# Mutating a minibinder against a Fulvivirga DUF1320 protein

The target was a DUF1320 domain-containing protein from Fulvivirga.

Target sequence: MFLTQQDYQDHVQADVLNKVINADLTIRTQTELKVQSLIESYLNVRYDISRIFNKSGSARNQTVLMYMVDMVVYRVYSRVAPSQVPQHVNDKYTDALNWLKMVAAGKLEPDLPKPAGDSEGSKFNVKYGSERKRNPYY

Starting binder sequence: SEEELKEIKEIGYAFLFLVVLMQGEYLKDEEFKDGVYEFLENLLEAKSIEEVMEALEKFKESQEKYFNEEEINMAKSFYEKFKKLQ

Modelled complex:
């Protein structure tokens, strides 16, 4: 079967979740922005973050989406019950951070858009000749 | 104060967000879904900390059967924040 019963449960959950999130735009906006900024700080080392986060719907990387959700949940939970964060919520946050560190270090290469590093025709394409010209250019 | 009411409502929305996320499998149950929407409406319309606290108590009493230990602890922590603001 292409669809499962869990697909409907996830869909129903998403609809109700969106209604709850829309009622609390301040928490969503602040938390999601902070989490995205943190993820970007790791991914920007080796990947084009503007092309990662300019996507929507099914075009989004599912691993980034999963870890972003996990990290948002951790931060929201910490606001509601800071001394009561469950181990499984904390473990998911830790897993997300470890994944980000491994990607930034080049130990994992997820299917994410890379910078135009192999596009050597960029307007900032500096080669050996440019270095020599700077030196003679007093 | 109005700033305290705003803060407590924001925490209430965050609590409801976590409940929905953690207990999403029960959203197919009309009783739970209706309880979630009722709590949300009561939070939006609350004009005092007392009204927020009443909304939480009503939600907890009517939907507690869907809560696990983690959500019960969250609700206690949330309720204690209300008491400190009274």

All structures and binding outcomes described here were computed from models of the target and binder together, and none was measured.

## 1. p.Val20Ser

With p.Val20Ser, in the binder's first helix, predicted binding was weaker than for the starting design, which remained the template. Valine had rested against target Val16 and Leu17, whereas serine touched only target Val12. Binder Tyr37 gained a hydrogen bond to target Asp15, but this evidently did not compensate. A small polar side chain was probably a poor match for this hydrophobic patch.

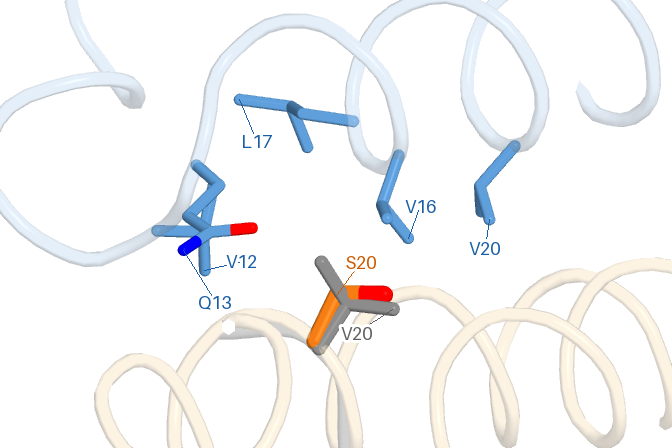
Close-up of p.Val20Ser near target Val12, Val16 and Leu17, with the old side chain in gray, the new one in orange and target residues in blue. Throughout, dashed lines are the polar contacts of just the one model drawn; the text counts only contacts that most of the models share.

## 2. p.Glu10Leu

The p.Glu10Leu variant ranked far worse and was discarded. Glu10, in helix 1, had lain against target Thr26 and Ile27, close to the like charge of target Asp24. Leucine removed that potential repulsion, yet the binder could no longer be placed reliably. The site may need a polar group, although the contacts did not explain so large a loss.

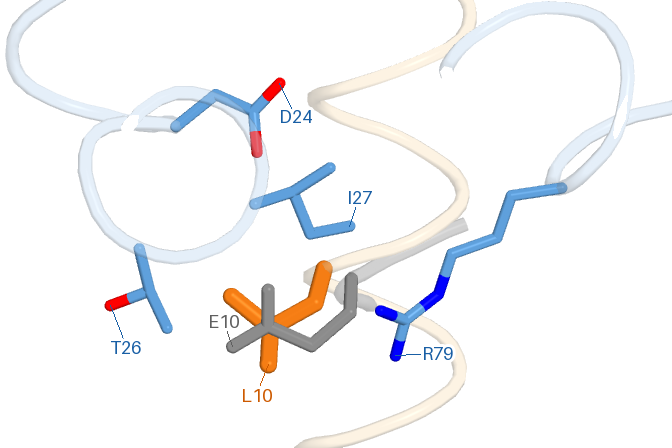
Close-up of p.Glu10Leu with target Asp24, Thr26, Ile27 and Arg79.

## 3. p.Glu10Gln

Predicted affinity was essentially unchanged by p.Glu10Gln, and the template kept its glutamate. Glutamine preserved the contacts with target Thr26 and Ile27 without putting a negative charge beside target Asp24. Together with the leucine result, this suggested that a long polar side chain mattered more here than its charge.

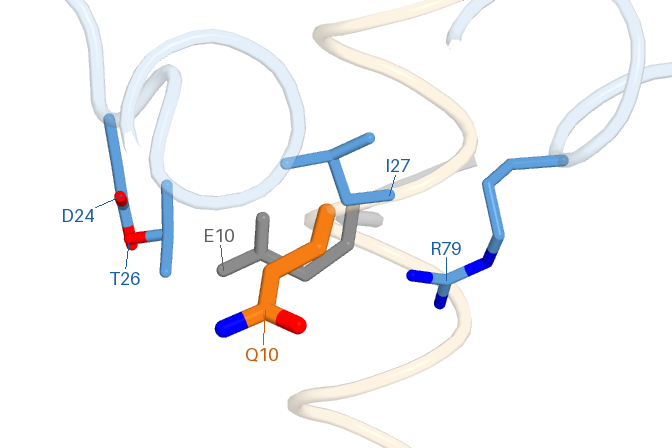
Close-up of p.Glu10Gln with target Asp24, Thr26, Ile27 and Arg79.

## 4. p.Leu44Ser

The helix 2 variant p.Leu44Ser ranked about level with the template and was not adopted. Leucine had touched target Ala23, while serine had no lasting partner. Elsewhere, binder Leu27 reached target Val12 and binder Met74 reached target Ala81, while binder Val20 lost target Leu17. The contact at position 44 seemed dispensable, or easily offset by these shifts.

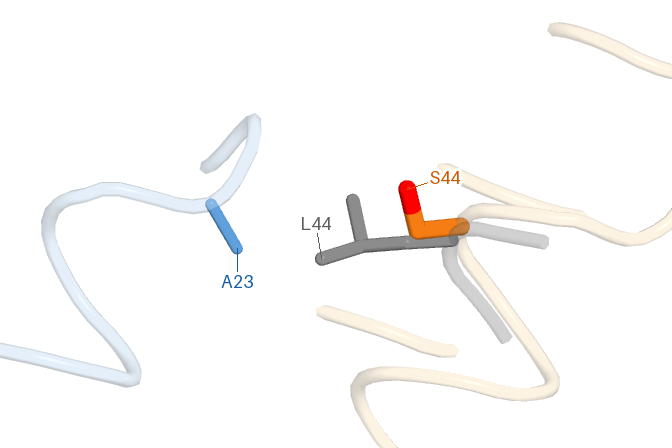
Close-up of p.Leu44Ser with target Ala23.

## 5. p.Glu25Ser

Predicted affinity fell with p.Glu25Ser, so the template stood. This helix 1 glutamate had made no consistent contact with the target, and serine only grazed target His11. The shifts elsewhere resembled those of the harmless p.Leu44Ser, with binder Val20 also gaining target Val12, so the contacts offered no clear explanation. Glutamate may have helped stabilize the binder's own helix.

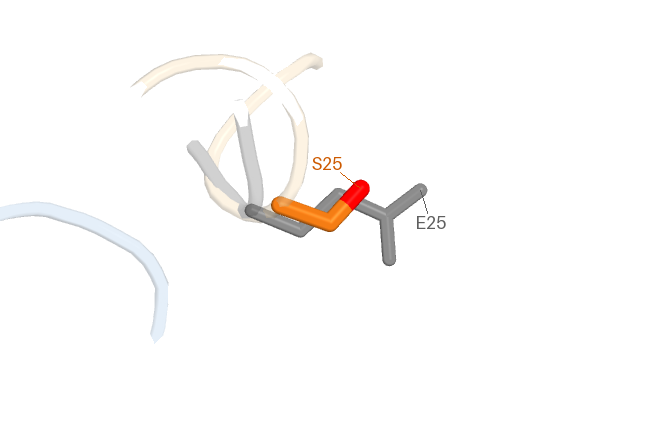
Close-up of p.Glu25Ser, with no target residue near enough to be drawn.

## 6. p.Phe17Pro

The p.Phe17Pro variant was expected to be a much weaker binder and was set aside. From helix 1, Phe17 had fitted against target Leu17, Ile21 and Val76, and with proline no dependable binding arrangement emerged. Proline both removed a large hydrophobic ring and introduced a backbone that cannot donate a helical hydrogen bond. Either could have caused the loss.

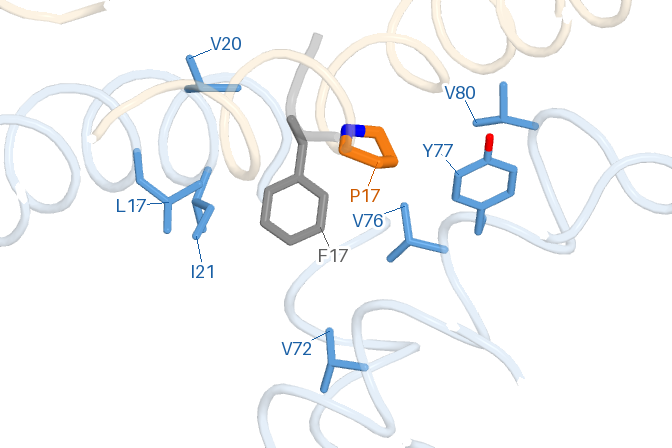
Close-up of p.Phe17Pro, laid onto the earlier design's pose, with target residues including Leu17, Ile21 and Val76.

## 7. p.Leu21Ala

Predicted affinity decreased sharply with p.Leu21Ala, and leucine was retained. Leu21, in helix 1, had formed a backbone hydrogen bond to target Gln13, whereas the alanine variant's placement was uncertain. Alanine can make the same backbone bond, so the missing hydrophobic bulk was the likelier cause.

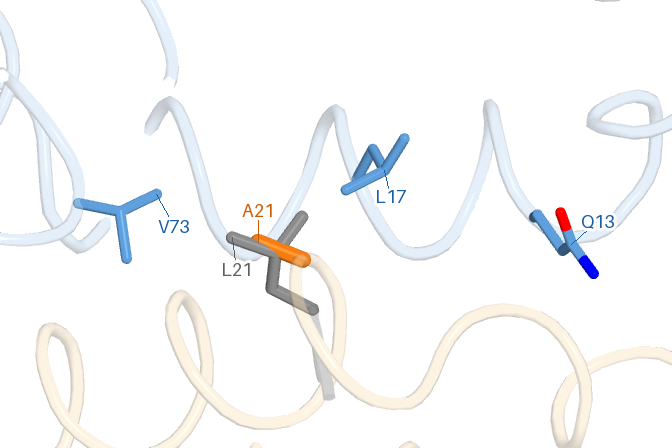
Close-up of p.Leu21Ala with target Gln13, Leu17 and Val73.

## 8. p.Leu16Phe

After p.Leu16Phe, predicted binding was much weaker, and the template was unchanged. This helix 1 leucine had sat against target Val20. Phenylalanine was also hydrophobic, but it gave no trustworthy model of the complex. Its larger, rigid ring may not have fitted the available space.

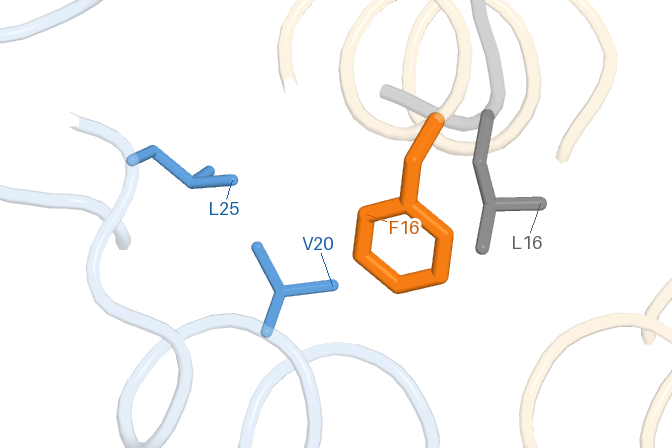
Close-up of p.Leu16Phe with target Val20 and Leu25.

## 9. p.Ala14Pro

The p.Ala14Pro variant ranked worse and was dropped. Alanine had only brushed target Ile27, Val76 and Val80, yet with proline the binder's position became uncertain. With so little direct contact to lose, distortion of helix 1, which carried much of the interface, was a plausible cause.

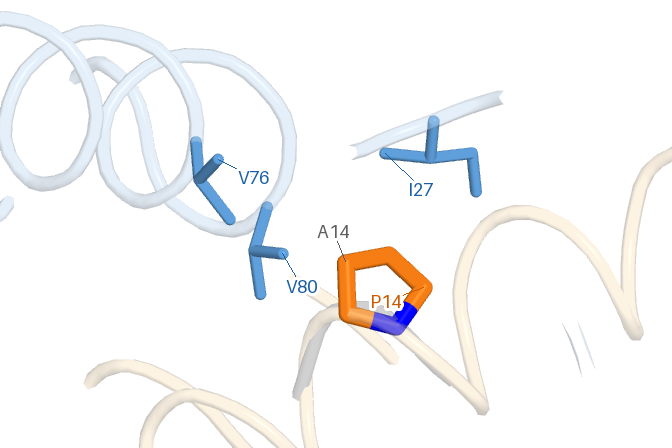
Close-up of p.Ala14Pro with target Ile27, Val76 and Val80.

## 10. p.Glu70Val

In helix 4, p.Glu70Val decreased predicted affinity and was not kept. Glutamate had touched target Pro86 and His88, hydrogen-bonded to His88, and made a backbone hydrogen bond to target Tyr77. Valine retained only the Pro86 contact, and binder Val20 lost target Val16. A branched, nonpolar side chain may have seated this part of the helix less well beside the target's polar groups.

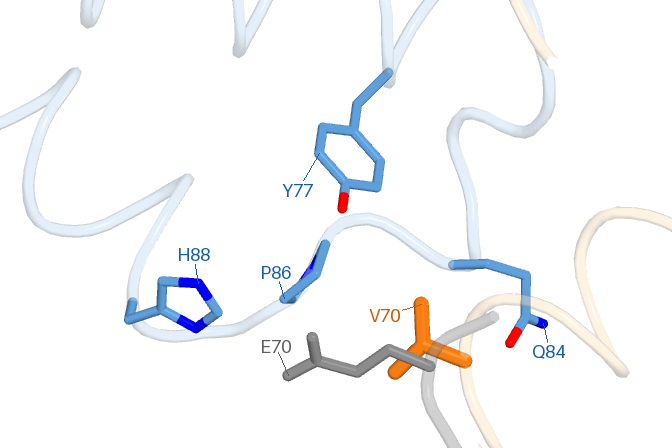
Close-up of p.Glu70Val with target Tyr77, Gln84, Pro86 and His88.

## 11. p.Met22Phe

Predicted affinity rose with p.Met22Phe, and this variant became the template. Methionine, in helix 1, had touched only target Tyr77, while phenylalanine reached target Val73 as well. The broad ring probably covered this hydrophobic surface more fully.

Other contacts shifted too. Binder Lys33 formed a salt bridge with target Asp15, binder Lys81 hydrogen-bonded to the backbone of target Arg79, and binder Val20 gained target Val12. Binder Glu70 no longer leaned on target His88, though their hydrogen bond remained.

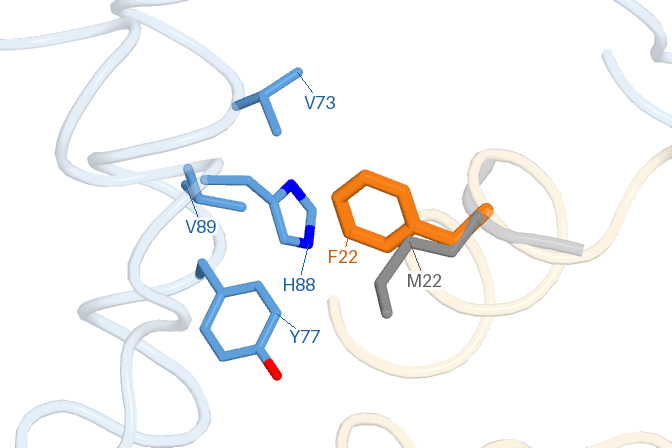
Close-up of p.Met22Phe with target Val73, Tyr77, His88 and Val89.

## 12. p.Val20Tyr

On the Phe22 template, p.Val20Tyr ranked far worse and was rejected. Valine had contacted target Val12 in this background, and tyrosine left the binder without a reliable placement. The ring was probably too bulky. Since serine had also ranked worse, the position appeared to prefer a compact hydrophobic side chain.

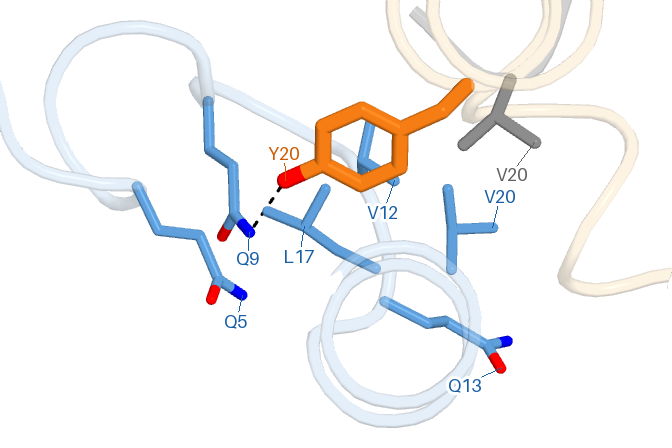
Close-up of p.Val20Tyr with target residues including Val12, Gln13 and Leu17.

## 13. p.Phe22Arg

With p.Phe22Arg, predicted affinity fell steeply, so Phe22 stayed. Arginine exchanged the contacts with target Val73 and Tyr77 for a hydrogen bond to target His88. Binder Glu10 also lost target Ile27, and binder Glu70 lost its backbone bond to target Tyr77. The new polar contact apparently could not repay the cost of placing a charge at a site that had suited methionine and phenylalanine.

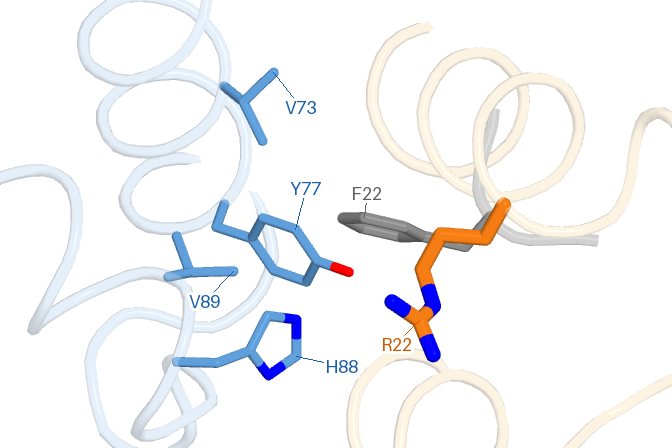
Close-up of p.Phe22Arg with target Val73, Tyr77, His88 and Val89.

## 14. p.Glu70Asn

The p.Glu70Asn variant was expected to be a stronger binder and became the template, carrying Phe22 with it. Asparagine kept the Pro86 contact and the backbone bond to Tyr77 on the target, but not the hydrogen bond to target His88. Binder Leu40 gained target Ala23, while binder Lys81 lost its bond to target Arg79.

The His88 bond therefore seemed unnecessary, which made it an unlikely explanation for the valine result. A short, neutral polar residue may have fitted best, though the contacts alone did not account for the gain.

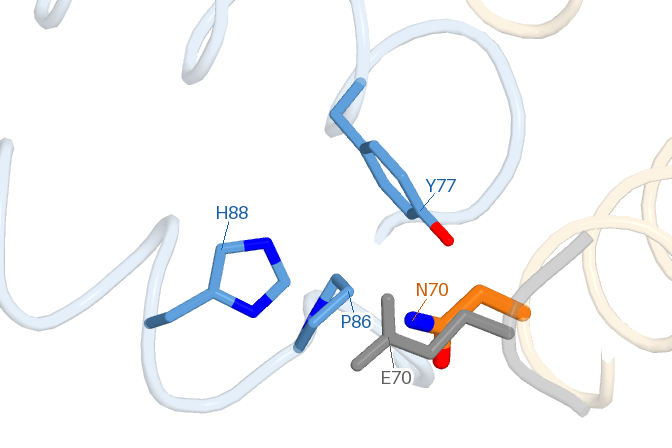
Close-up of p.Glu70Asn with target Tyr77, Pro86 and His88.

## 15. p.Tyr13Phe

Predicted binding stayed much the same with p.Tyr13Phe, and the template kept tyrosine. In helix 1, Tyr13 had rested on target Asp24, and phenylalanine touched both that residue and target Ala23. Binder Glu10 gained target Thr26, while binder Leu27 lost a backbone hydrogen bond to target Gln13. The tyrosine hydroxyl appeared to contribute little.

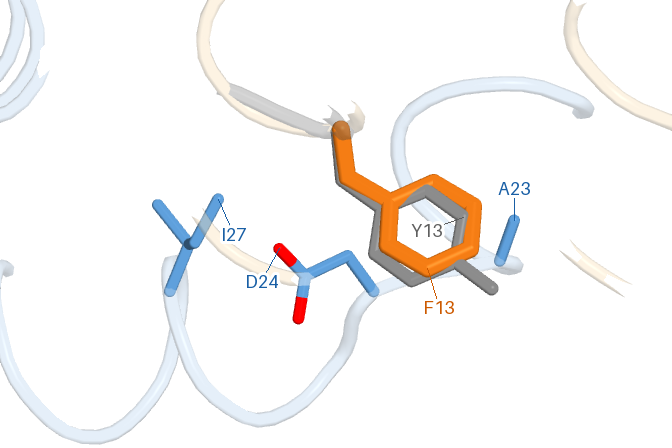
Close-up of p.Tyr13Phe with target Ala23, Asp24 and Ile27.

## 16. p.Ala14Gln

Predicted affinity increased with p.Ala14Gln, which was added to the template. Alanine had made only glancing contact with target Val76 and Val80, whereas glutamine settled against target Ile27 and Val76. Binder Lys81 regained its bond to the backbone of target Arg79, and binder Glu10 again lay near target Asp24. Glutamine probably filled spare room with its methylene groups while, unlike proline, supporting the helix.

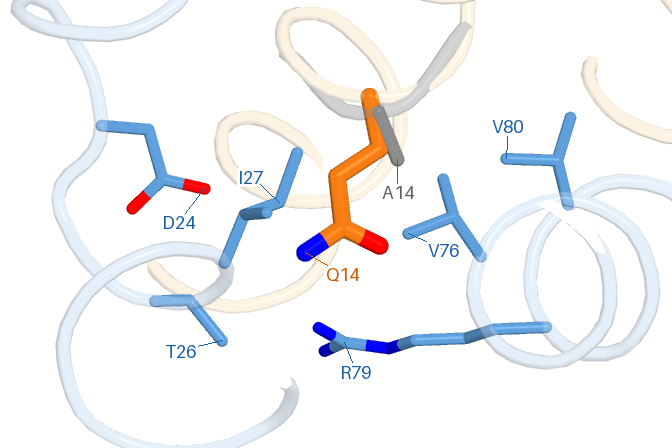
Close-up of p.Ala14Gln with target residues including Ile27, Val76 and Val80.

## The resulting design

The best design combined p.Ala14Gln, p.Met22Phe and p.Glu70Asn. It ranked far better than the starting design, and its interface was predicted with confidence.

Final binder sequence: SEEELKEIKEIGYQFLFLVVLFQGEYLKDEEFKDGVYEFLENLLEAKSIEEVMEALEKFKESQEKYFNENEINMAKSFYEKFKKLQ

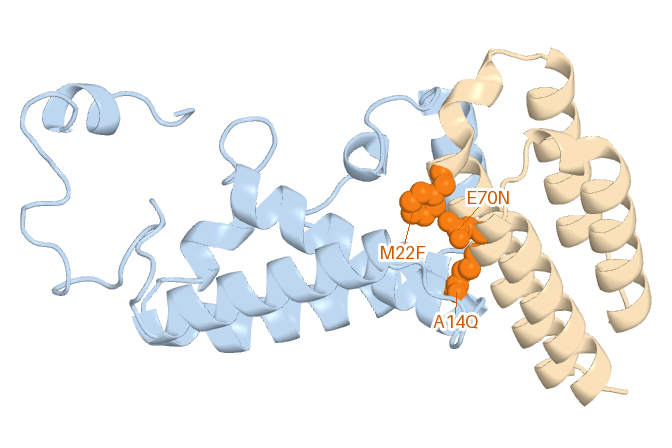
The whole final complex, with the target in pale blue, the binder in pale orange and the side chains that differ from the start as orange spheres.

## What the predictions favored against this target

The predictions favored a closely fitted hydrophobic face on binder helix 1. In the final model, binder Phe17 met target Tyr8, Leu17, Ile21, Ile27 and Val76, while binder Leu21 met target Tyr8 and Val73. An aromatic ring was preferred at binder position 22, against target Val73, Tyr77 and Val89. Leucine suited binder position 16, and the compact valine suited position 20. Binder Phe15 and Leu18 added hydrophobic contacts around target Val80, as did Met74 from helix 4, but these positions were not varied.

Polar side chains were favored at other binder sites: glutamine at 14, against target Ile27 and Val76, and asparagine at 70, beside target Pro86. Position 10 accepted glutamate or glutamine, and the glutamate ended in a salt bridge with target Arg79. Position 13 accepted either tyrosine or phenylalanine, and position 44 tolerated serine.

The binder changes to avoid, according to the predictions, were proline within helix 1, aromatic rings at 16 or 20, serine at 20, alanine at 21, arginine at 22, and aliphatic replacements at 10 or 70. Glu25 was also worth keeping, even though it made no consistent contact with the target.